# Nanobody variants against a colicin D immunity domain protein

The target is a colicin D immunity protein domain-containing protein from Bacteroidota.

Target sequence: MDKVGIWKKYEMFDLFKDLEQAEEVLSKLTGGSSNNFNSVEDFYNAFVEELYDLKGQNVPNFEQICLWFAPTSAWDDFVGLDGMELANRIYERAEKWNKNNL

Starting nanobody, numbered sequentially along the chain: QLQLVESGGGLVQAGGSMRLSCAASGFSDILYVGWHRQAPGKQRELVAHILDDSTYYDDSVKGRFTISRDNTKNTVYLQMNSLKVEDTAVYYCAAMTVADGRRGYYWGQGTQVTVSS

Here is the predicted structure of the unmutated complex.
Amino acid sequence: MDKVGIWKKYEMFDLFKDLEQAEEVLSKLTGGSSNNFNSVEDFYNAFVEELYDLKGQNVPNFEQICLWFAPTSAWDDFVGLDGMELANRIYERAEKWNKNNL
Amino acid sequence: QLQLVESGGGLVQAGGSMRLSCAASGFSDILYVGWHRQAPGKQRELVAHILDDSTYYDDSVKGRFTISRDNTKNTVYLQMNSLKVEDTAVYYCAAMTVADGRRGYYWGQGTQVTVSS
């Protein structure tokens, strides 16, 4: 694996660690609603399925992650201020990955 | 330049009501508004927020508290009814902006709410 491949491995590892943290946050929430989901439980289930699919991809496409973690999107509807720093980090990393690798 | 100033806190007997206000200045648009509270020796917790059509209330306040906003006055309210001693805390207003695709949250200084039995 060349230096570019090593950098991609670290970048993807960091993003997946943040996504696992987000999964834990969602797993503790109940209720609520948004334009995209009738409840945070529905969002959590969709998120877990997406994370599973991403882990099975050779070059993951984080487009759905970008949509959910964009400012004022599904994550903000259910999590708000408690998840602000995590959401900013996930959104920036997912966008950067997609721009650089897809 | 962006500021949130809470007001309306104070001492109230259990079972009473109180309305908190949060005046926002320097904001061109308020996308997210929320109230948090921190009781002595506890972590700050979300009480309620509004984002677009979505409203959230912590289970401990559902049916007793109502969050609202008046866009003409750039002000956010928390109406608190049927107050309990357990509601005693410093209450903080929060707002979110977005610049260049990045969230920024702003916090007020807090207002003390004390519920006596």

All structures and binding effects here are computed predictions, not measurements.

## CDR3 and the target surface around M84 and N88

The variant with R to H at position 103 and Y to W at position 105 is predicted to bind worse than the starting design. Binder R103 forms a salt bridge with target D76, hydrogen bonds to N88 and the backbone of F69 and A70, and lies against P71, M84 and A87. Binder Y105 rests on target L81 and M84. The variant has no reliable bound model. Histidine probably lacks arginine's reach and charge, though either mutation could be responsible.

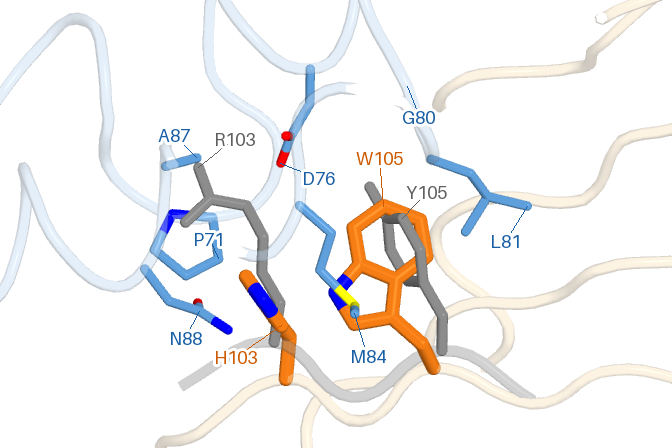
R to H at position 103 and Y to W at position 105, overlaid on the earlier pose, with old side chains gray, new ones orange and target residues including D76, L81 and M84 blue. Throughout, dashed lines are the polar contacts of just the one model drawn; the text follows the consensus of the predictions, so the two can differ.

R to P at position 102 with Y to P at position 105 ranks below the start in predicted binding. Binder R102 pairs with target E92 and touches N88, whereas the double mutant cannot be placed with confidence. Proline cannot make that salt bridge, and two prolines may also distort the loop carrying R103.

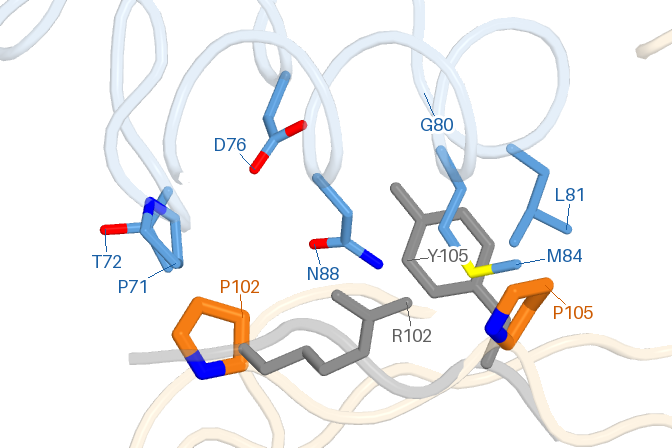
Prolines at positions 102 and 105, overlaid on the earlier pose near target L81, M84 and N88.

With R to H at position 102 and R to Q at position 103, predicted affinity goes down. The arginines pair with target E92 and D76 respectively, and neither replacement is reliably positive. Lost charge pairing is a plausible cause, although the new contacts are uncertain.

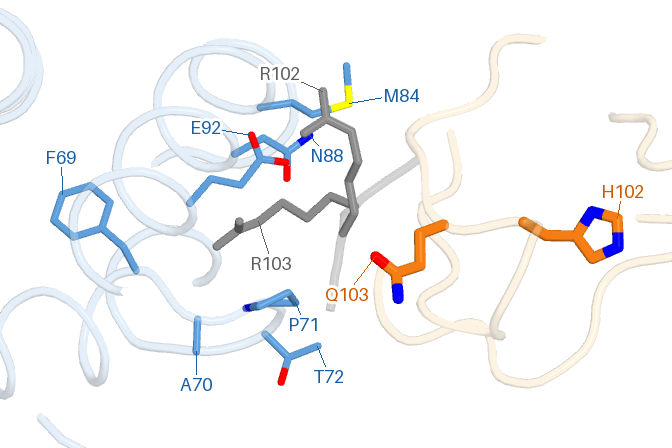
R to H at position 102 and R to Q at position 103, overlaid on the earlier pose near target P71, N88 and E92.

Y to W at position 105, alone, weakens predicted binding. Tyrosine fits against target L81 and M84, but tryptophan yields no dependable pose, suggesting that its larger ring crowds this patch. The starting design remains the current lead.

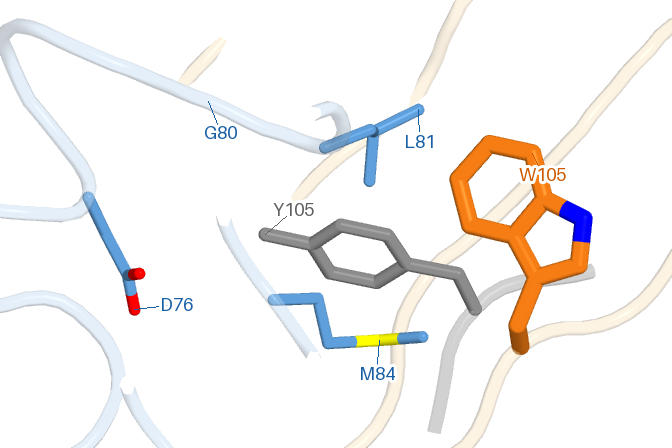
Y to W at position 105, with target G80, L81 and M84.

In the variant with M to H at position 96 and G to Y at position 104, modelled recognition of the target is better. Binder M96 only grazes target T72 and D76, while H96 settles against M84. Binder Y32 also gains contact with M84, and R103 loses its contact with target A87. The new Y104 has no consistent partner where glycine brushed M84. Better packing around M84 may explain the gain, but the two effects cannot be separated. Both mutations carry forward.

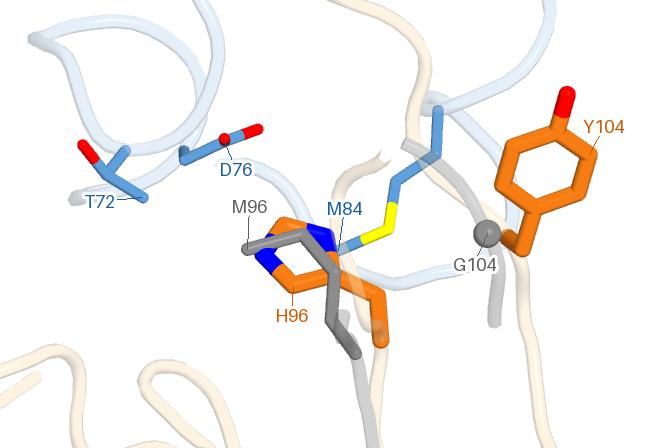
M to H at position 96 and G to Y at position 104, with target T72, D76 and M84.

## CDR2 and CDR3 around target T72 and D76

Once T to V at position 55 is introduced, binding is expected to stay about level with the current lead. Threonine skims target S33, and the similarly sized valine skims G32 and S33, so little seems to depend on the hydroxyl. T55 stays.

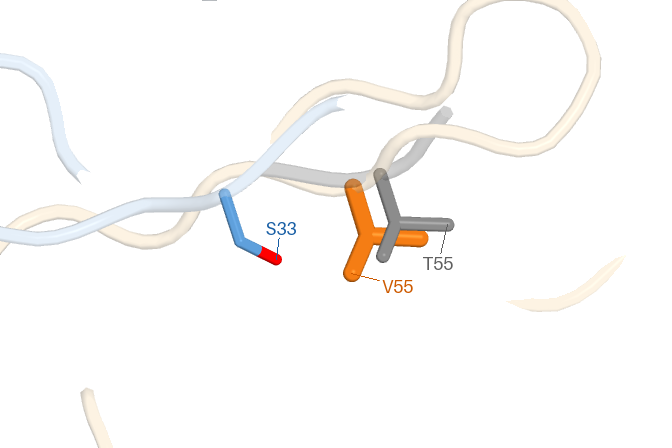
T to V at position 55, beside target S33.

The variant with L to T at position 51 and G to F at position 101 is predicted to bind far worse. Binder L51 sits against target T72, D76 and D77, while G101 lies just within reach of P71, N88 and Y91. No convincing complex emerges. Threonine may fill leucine's space poorly, or phenylalanine may disturb CDR3.

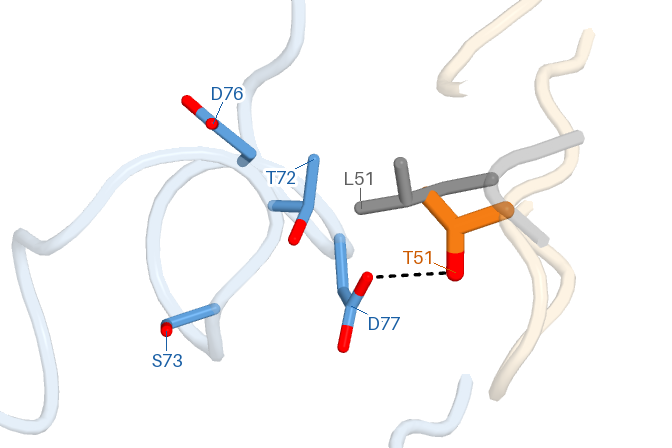
L to T at position 51, with target T72, D76 and D77.

Y to V at position 56 with R to I at position 103 falls far below the current lead in predicted binding. Binder Y56 leans on target F78, which valine may be too short to reach. Isoleucine cannot supply the salt bridge or side-chain hydrogen bonds of R103. Both explanations are inferences, since the variant's placement is unresolved.

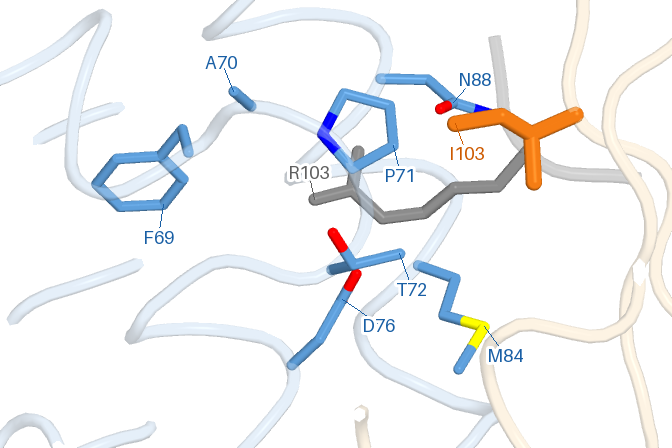
R to I at position 103, overlaid on the earlier pose near target F69, D76 and N88.

For D to L at position 52, predicted affinity goes up. The aspartate has no lasting target contact, whereas leucine meets target T72, probably offering its methyl group a nonpolar neighbour. The framework gains too: binder H36 hydrogen bonds to the backbone of target L81, and binder R44 forms a salt bridge with target D82. This variant becomes the current lead.

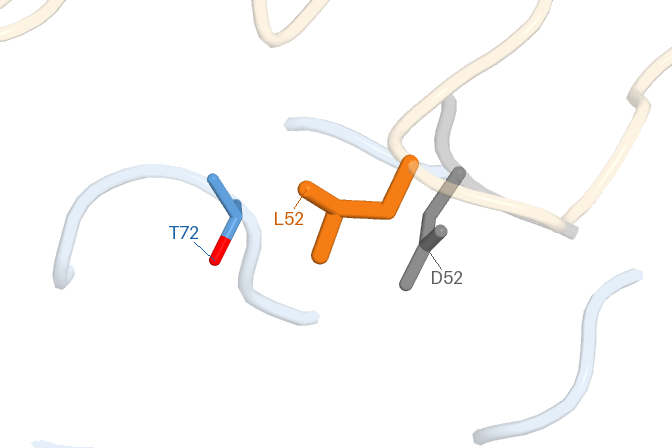
D to L at position 52, beside target T72.

L to F at position 51 sharply weakens predicted binding. Leucine's fit against target T72, D76 and D77 gives way to an uncertain arrangement. Phenylalanine is also hydrophobic, so size and shape are the likelier problem.

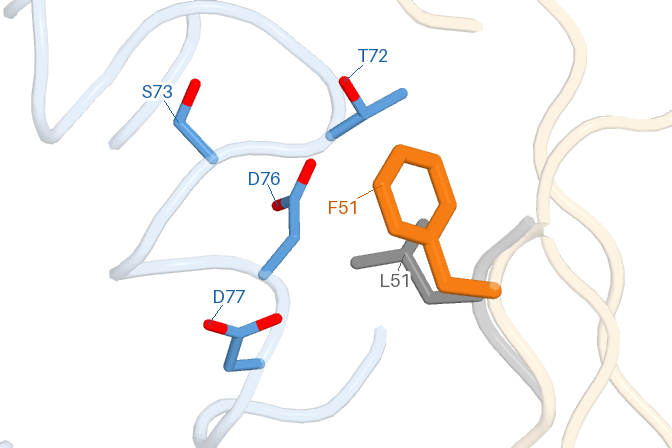
L to F at position 51, overlaid on the earlier pose near target T72, D76 and D77.

With A to Y at position 95, modelled recognition is much poorer. This alanine at the base of CDR3 makes only glancing contact with target L81, and the mutant has no trustworthy pose. The contacts do not explain so large a loss; there may simply be no room for a ring.

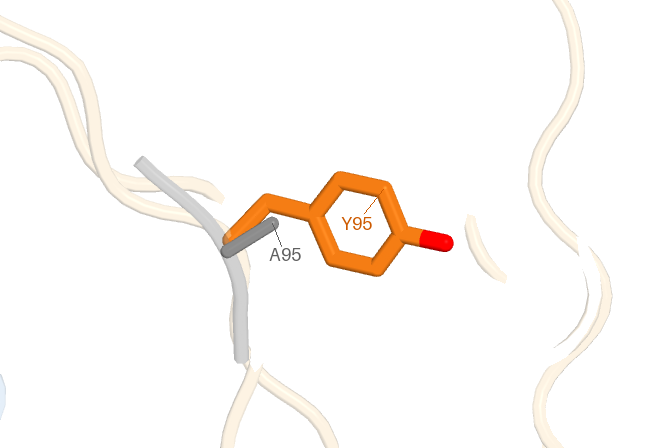
A to Y at position 95, overlaid on the earlier pose, with no target residue close enough to draw.

After L to Y at position 51, binding is expected to drop steeply relative to the current lead. No well-defined contacts replace those of leucine with target T72, D76 and D77. As with phenylalanine, the ring seems to fit badly, even with a hydroxyl to offer the aspartates.

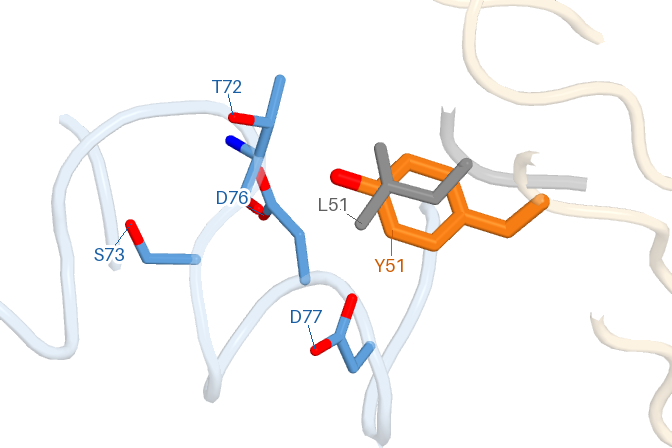
L to Y at position 51, with target T72, D76 and D77.

The variant with only R to H at position 103 is predicted to bind far worse. Arginine links target D76, N88 and the backbone of F69 and A70, while histidine leaves the binding mode unsettled. This isolates position 103 and suggests that a short, mostly neutral ring cannot replace a long, charged hydrogen bond donor.

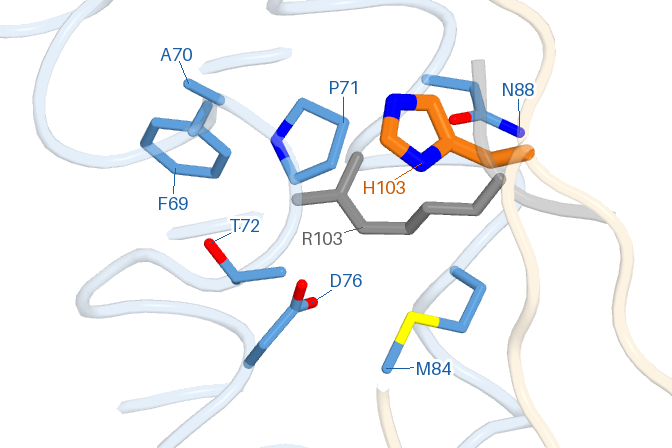
R to H at position 103, overlaid on the earlier pose near target F69, A70, D76 and N88.

L to G at position 51 with R to Y at position 103 also ranks far below the current lead in predicted binding. Glycine has no side chain to set against target T72, and tyrosine cannot form arginine's salt bridge with target D76. No credible pose results, and either loss could contribute.

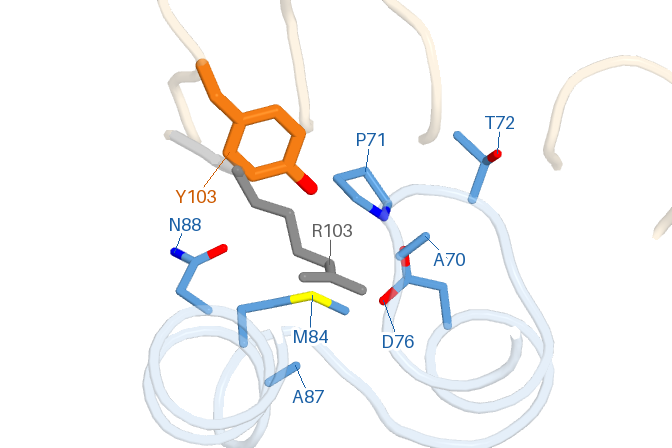
R to Y at position 103, overlaid on the earlier pose near target P71, D76 and N88.

## CDR3 beside target L81

For Y to G at position 105, predicted affinity goes up substantially. Tyrosine lies against target L81 and M84, and glycine hardly reaches either, but binder H96 now contacts L81. Removing the ring may relieve crowding or let the loop bend more favourably. That would fit the poorer results with bulky tryptophan and, less directly, the double proline variant. G105 joins the current lead.

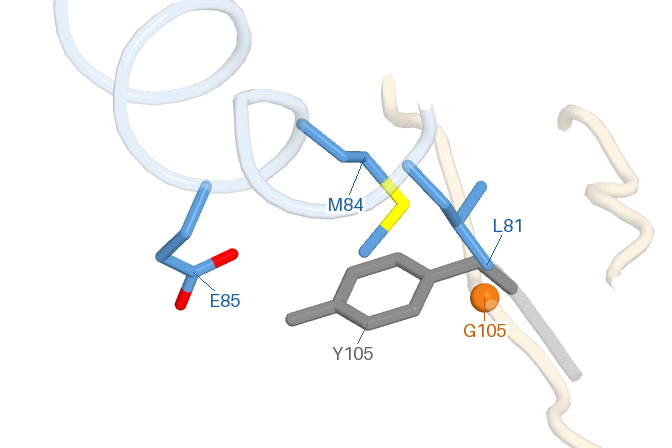
Y to G at position 105, with target L81, M84 and E85.

## The target backbone at D76 and D77

H to K at position 49 with L to G at position 51 greatly weakens predicted binding. Binder H49 hydrogen bonds to the backbone of target D76 and D77 and rests against D77. Lysine keeps the hydrogen bonds but not the packing, and glycine gives up leucine's contacts with target T72 and D76. Binder Y32 also trades target L81 for D76. Hydrogen bonds and added positive charge apparently cannot offset the lost packing, though each mutation's share is unknown.

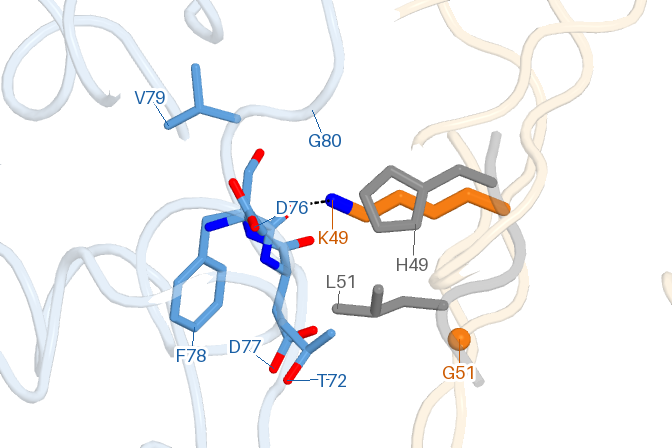
H to K at position 49 and L to G at position 51, with target T72, D76 and D77.

In the variant with H to Y at position 49 and Y to Q at position 104, modelled recognition is much poorer. Binder Y104 only brushes target M84, so disruption of the hydrogen bonds from H49 to the target backbone seems the likelier cause. With two mutations and no reliable pose, that remains tentative.

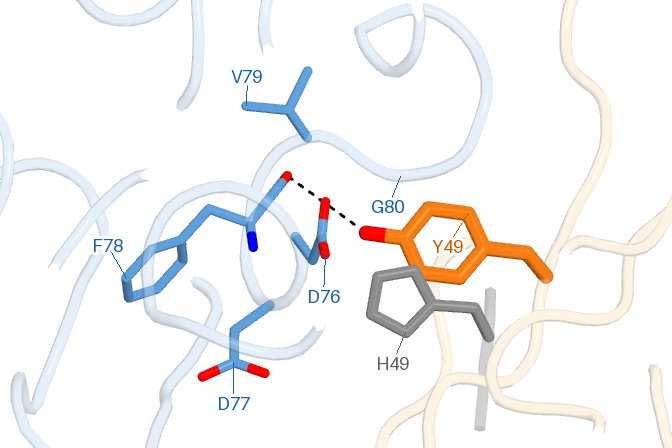
H to Y at position 49, with target D76, D77 and F78.

## The interface as a whole

The best design carries M to H at position 96, G to Y at position 104, D to L at position 52 and Y to G at position 105. It is predicted to bind far better than the start, and its interface is modelled with confidence.

Final sequence: QLQLVESGGGLVQAGGSMRLSCAASGFSDILYVGWHRQAPGKQRELVAHILLDSTYYDDSVKGRFTISRDNTKNTVYLQMNSLKVEDTAVYYCAAHTVADGRRYGYWGQGTQVTVSS

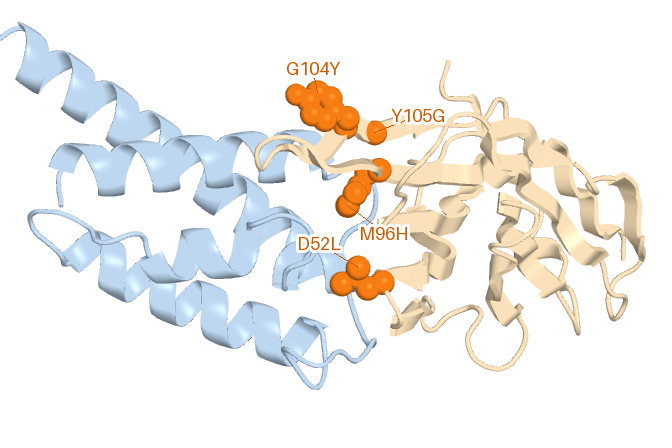
The final complex, with the target pale blue, the binder pale orange and side chains that differ from the start as orange spheres.

The predictions favor arginine at binder position 103, where it reaches target D76, N88 and the backbone of F69 and A70. Other arginines complement the acidic surface, with binder R102 meeting target E85 and E92, and binder R44 meeting target D82, although neither is tested alone.

In CDR2, they favor leucines at positions 51 and 52 against target T72 and, more tentatively, H49 on the target's D76 and D77 backbone and Y56 on its F78. Around target L81, the preferred arrangement brings together binder Y32, H36, A94, H96 and W107, with glycine at position 105.

The models argue against replacing R103, putting aromatic rings at positions 51 or 95, and adding bulk at position 105. Shrinking L51 and putting prolines in CDR3 also look unfavorable, though that evidence comes only from paired mutations.